Client: The target is ribosome-binding factor A from Negativicutes: MSKLRAEKLQALIKQELSNMLLREVKDPRVKFVTITGVEVTNELSYAKIYVSLYGSEKQQEEAWKGLQSCLGYFRTEIAKRIKLRMAPHLSFHKDTSMEYSAHIESILKEIKEKEDHHE

My starting minibinder is: SRRRRRRRLVRRMRELAEKYSPGDRALIEKLLSRLEGARSPEVVEFIMKSIKESRGEPPFMMDLAAAIDEEQ

Consultant: All structures and binding effects here are computed estimates, untested by experiment.

Client: The first trial is S21K. Binder S21, in a loop, rests against target Y50 and D95 and hydrogen-bonds to D95. Does the swap compromise recognition?

Consultant: Yes, predicted recognition suffers, and no reliable bound arrangement emerges. Despite its complementary charge, lysine may be too long to replace serine's close hydrogen bond. The starting design remains the reference.

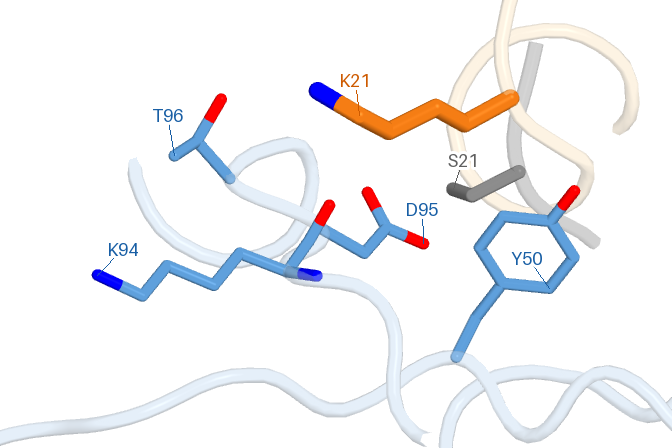
S21K with target Y50, K94, D95 and T96, showing the old side chain in gray, the new in orange and target residues in blue. In every panel, a dashed line is a polar contact in that particular model; some don't hold up in repeat predictions, and the text doesn't count them.

Client: Binder E42, in helix 3, contacts and hydrogen-bonds to target H118. How does E42T stack up against the reference?

Consultant: Roughly level in the predictions, so E42 stays. Threonine only grazes H118, suggesting that hydrogen bond contributes little.

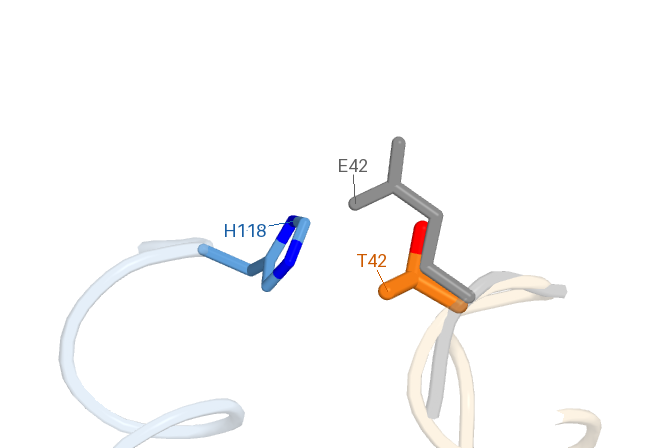
E42T with target H118.

Client: Binder R25, in helix 2, forms a salt bridge with target E39. Would I regret ordering R25L?

Consultant: Probably; predicted binding gets worse, with no dependable placement on the target. Leucine cannot pair with E39's charge, a likely cause. R25 stays.

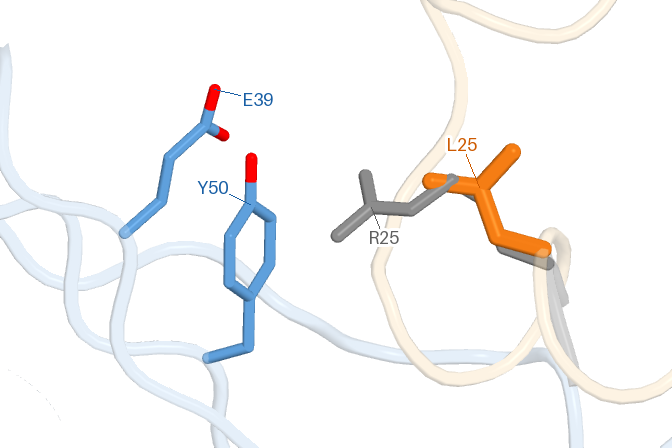
R25L with target E39 and Y50.

Client: Binder D24, in helix 2, sits near the similarly charged target D95, while loop residue E57 grazes target Y100 and H103. Explain what D24R/E57R does to binding.

Consultant: It severely impairs predicted binding and is dropped. The complex is too uncertain to read. Removing repulsion sounds helpful, but arginine may be too bulky at 24; either swap could be responsible.

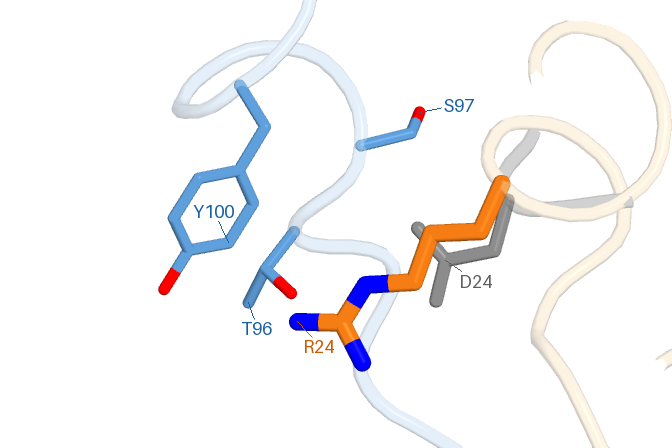
D24R, overlaid on the reference's pose, with target T96, S97 and Y100.

Client: I'm considering G23Y/V43E. Binder G23, in helix 2, brushes target D95 and S97; V43, in helix 3, lies against target K114 and E115. Better or worse?

Consultant: Much worse in the model, with no convincing pose, so neither is kept. Glutamate might repel E115, or tyrosine might crowd its neighbors; this trial cannot separate them.

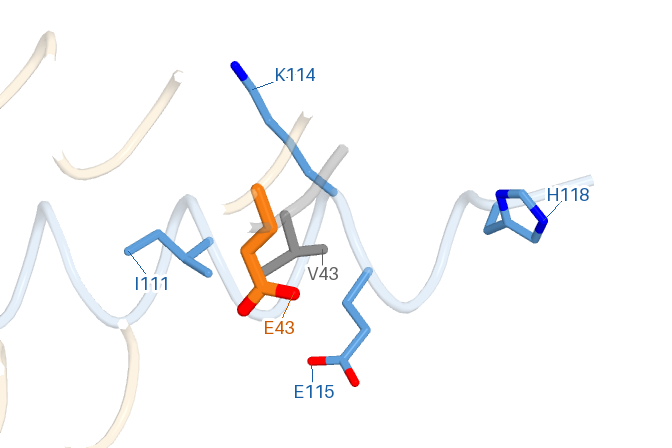
V43E with target I111, K114, E115 and H118.

Client: Binder R34, in helix 2, touches target I111 and hydrogen-bonds to the backbone of target L108. Does R34K compromise recognition?

Consultant: No, predicted recognition improves, making this the reference. Lysine keeps the I111 contact and trades the hydrogen bond for a salt bridge with target E115, plausibly the source of the gain. Elsewhere, binder D24 gains a hydrogen bond to target S97's backbone, and binder S50 loses contact with target I107.

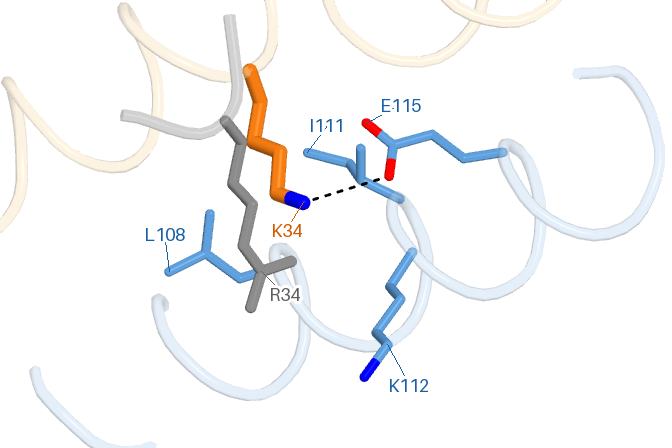
R34K with target L108, I111, K112 and E115.

Client: Binder L31, in helix 2, touches target I104; loop residue P58 touches target Y100 and I104. How does L31F/P58N compare with the reference?

Consultant: Far behind in predicted binding, without a trustworthy pose, so it is discarded. Phenylalanine could crowd the target helix, while asparagine sacrifices proline's rigidity and nonpolar surface. Either might explain it.

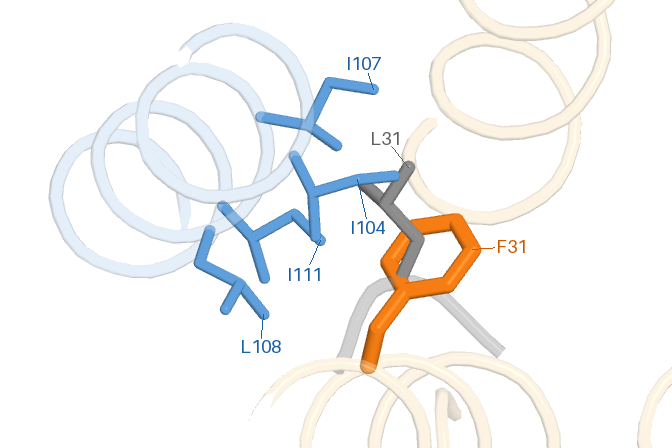
L31F with target I104, I107, L108 and I111.

Client: Binder D24, still near target D95, now hydrogen-bonds to target T96 and the S97 backbone and rests on S97. Binder E57 touches target Y100. Would I regret D24A/E57K?

Consultant: No, it improves predicted binding and becomes the reference. A24 hydrogen-bonds through its backbone to S97, while K57 only skims target H103. Binder P22 gains contact with target G37, binder G23's backbone bonds to D95, and binder L27 shifts from S97 to target M98. Removing a negative charge beside D95 without adding bulk may help, though neither swap can be credited alone.

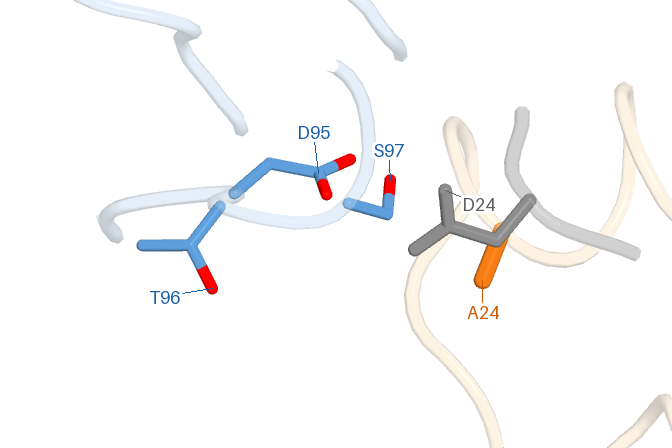
D24A with target D95, T96 and S97.

Client: Binder P22, in helix 2, sits against target G37 and Y50. Explain what P22L does.

Consultant: It sharply impairs predicted binding, leaving the placement unresolved. Proline's compact ring probably fits against these strands and steadies the start of its own helix. P22 stays.

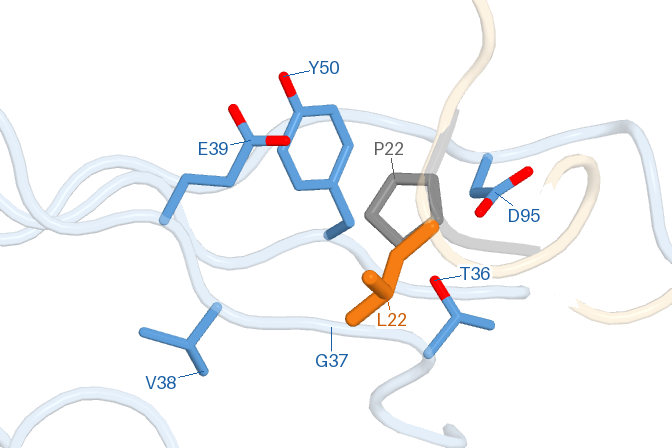
P22L, overlaid on the reference's pose, with target T36, G37, V38, E39, Y50 and D95.

Client: Binder F60, in helix 4, leans on target I104. Does F60Y bind better or worse?

Consultant: Far worse, the model predicts, with no credible complex. The added hydroxyl may be poorly tolerated in this nonpolar contact. F60 stays.

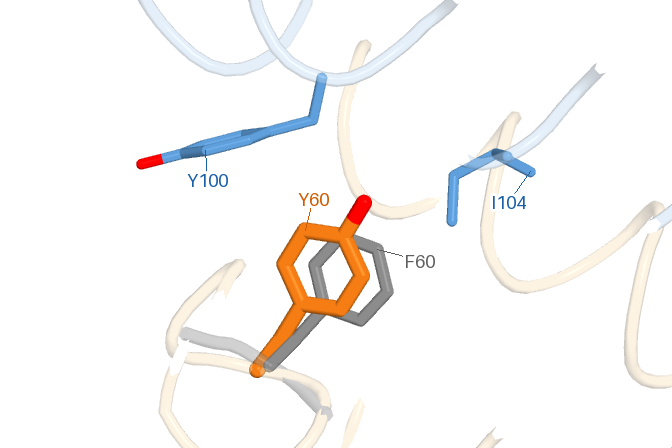
F60Y, overlaid on the reference's pose, with target Y100 and I104.

Client: Binder R25 still pairs with target E39. Does R25W compromise recognition?

Consultant: Yes, severely in the prediction, and no clear pose emerges. Tryptophan, like leucine, forfeits the salt bridge, suggesting this position needs positive charge. R25 stays.

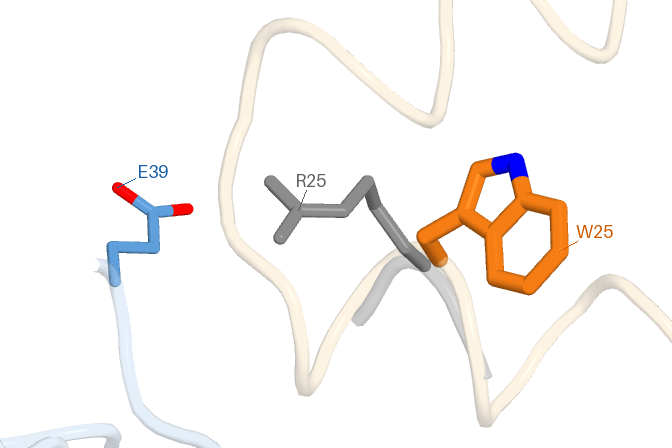
R25W, overlaid on the reference's pose, with target E39.

Client: Binder L27, in helix 2, contacts target M98, Y100, S101 and I104, and binder F60 also meets I104. How does L27M/F60E stack up?

Consultant: Far behind in modeled binding, with an uncertain pose, so it is dropped. Given the F60Y result, a charge beside I104 is a reasonable suspect, but methionine's effect is not isolated.

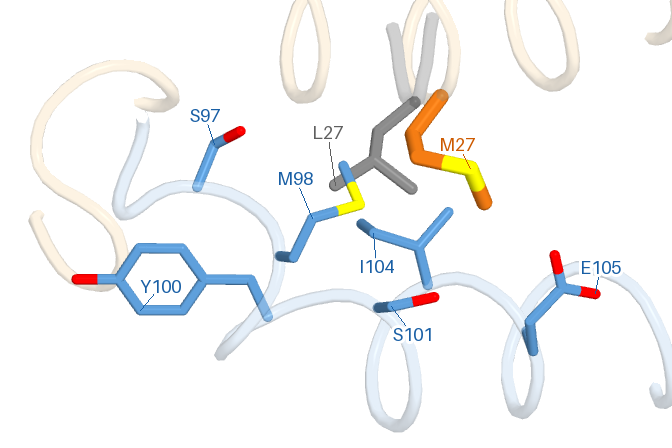
L27M, overlaid on the reference's pose, with target S97, M98, Y100, S101, I104 and E105.

Client: Binder G23 hydrogen-bonds through its backbone to target D95. Would I regret G23Y alone?

Consultant: No, predicted binding improves greatly, and this becomes the reference. Tyrosine nestles against target T36, S97, M98 and S101 and hydrogen-bonds to S101, apparently filling space glycine left empty. Binder L27 loses target M98 and Y100, and binder P58 loses target I104. This points to V43E as the earlier pair's problem, although the reference has changed since.

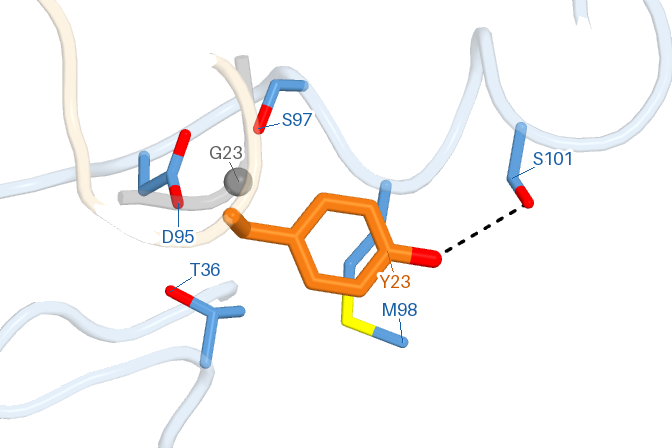
G23Y with target T36, D95, S97, M98 and S101.

Client: Binder R39, in a loop, makes no lasting target contact. Explain what R39K does.

Consultant: It leaves predicted binding essentially unchanged. Lysine also stays clear of the target and preserves the charge, so little effect is expected. R39 stays.

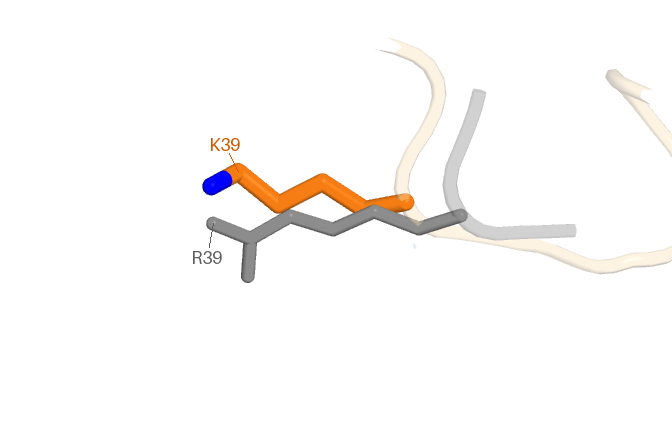
R39K, with no target residue close enough to draw.

Client: Binder A24 now only brushes target S97. Does A24N bind better or worse?

Consultant: Much worse in the prediction, with no reliable pose, so A24 stays. Space may be tight here, but the similarly sized aspartate was accommodated earlier, and the contacts don't explain so large a drop.

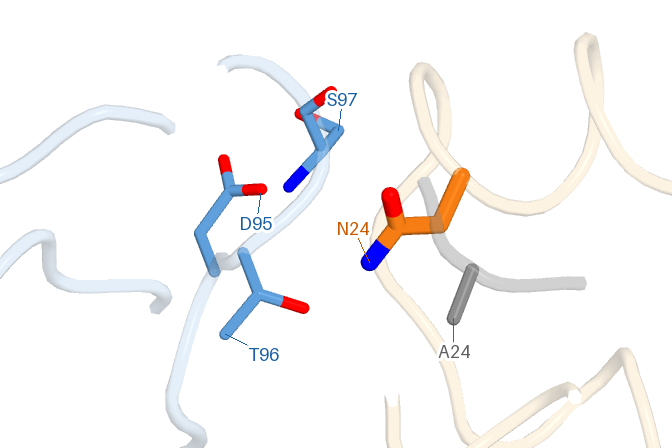
A24N with target D95, T96 and S97.

Client: Binder K34 touches target I111 and forms a salt bridge with target E115. Does K34L compromise recognition?

Consultant: Yes, predicted recognition declines, so K34 stays. Leucine contacts target L108, I111 and K112. Binder L31 gains target L108 and binder P58 regains target I104, while binder S50 loses target I107. The extra nonpolar contact apparently cannot make up for the salt bridge.

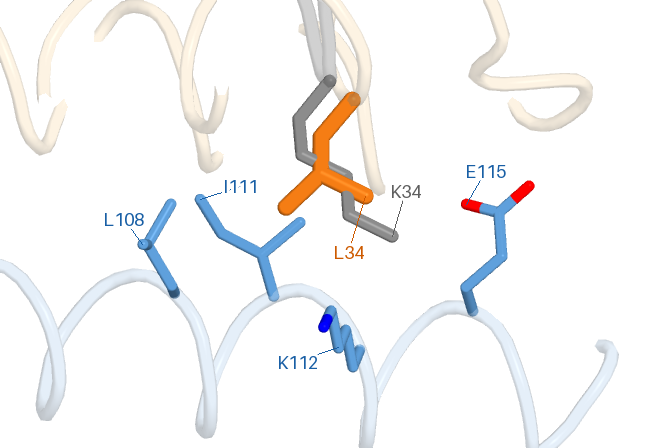
K34L with target L108, I111, K112 and E115.

Client: Which design is best overall?

Consultant: The one carrying G23Y/D24A/R34K/E57K, which has a confidently modeled interface and is predicted to bind far better than the start: SRRRRRRRLVRRMRELAEKYSPYARALIEKLLSKLEGARSPEVVEFIMKSIKESRGKPPFMMDLAAAIDEEQ

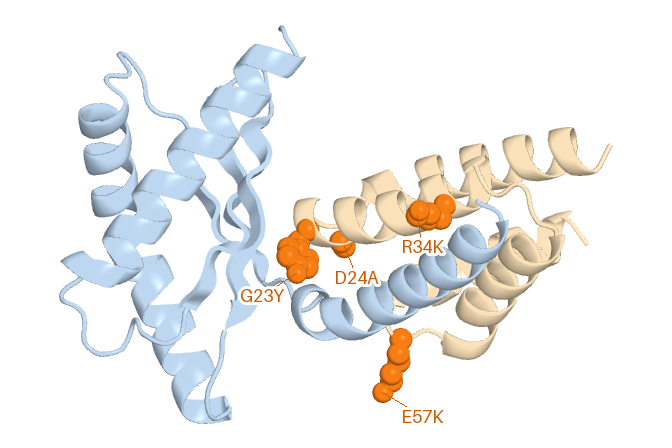
The final complex, with the target pale blue, the binder pale orange and side chains that differ from the start as orange spheres.

Client: What does this target want from a binder?

Consultant: The predictions favor a close fit at the start of binder helix 2: serine at 21 bonding to target D95, proline at 22 against target G37 and Y50, tyrosine at 23 reaching target M98 and S101, and alanine at 24. They also favor positive charges, with binder R25 meeting target E39 and binder K34 meeting target E115.

Along the target helix, binder L27 and F60 cover I104, P58 and P59 cover Y100, and F46 and I47 cover I111, while binder K30 pairs with target E105. Of these, only F60 was swapped alone, so the others' importance is less certain. Binder positions 39 and 42 appear tolerant.

The predictions argue against larger side chains at binder 21, 22 and 24, hydrophobic replacements at 25 and 34, polar groups at 60 and, more tentatively, a negative charge at 43.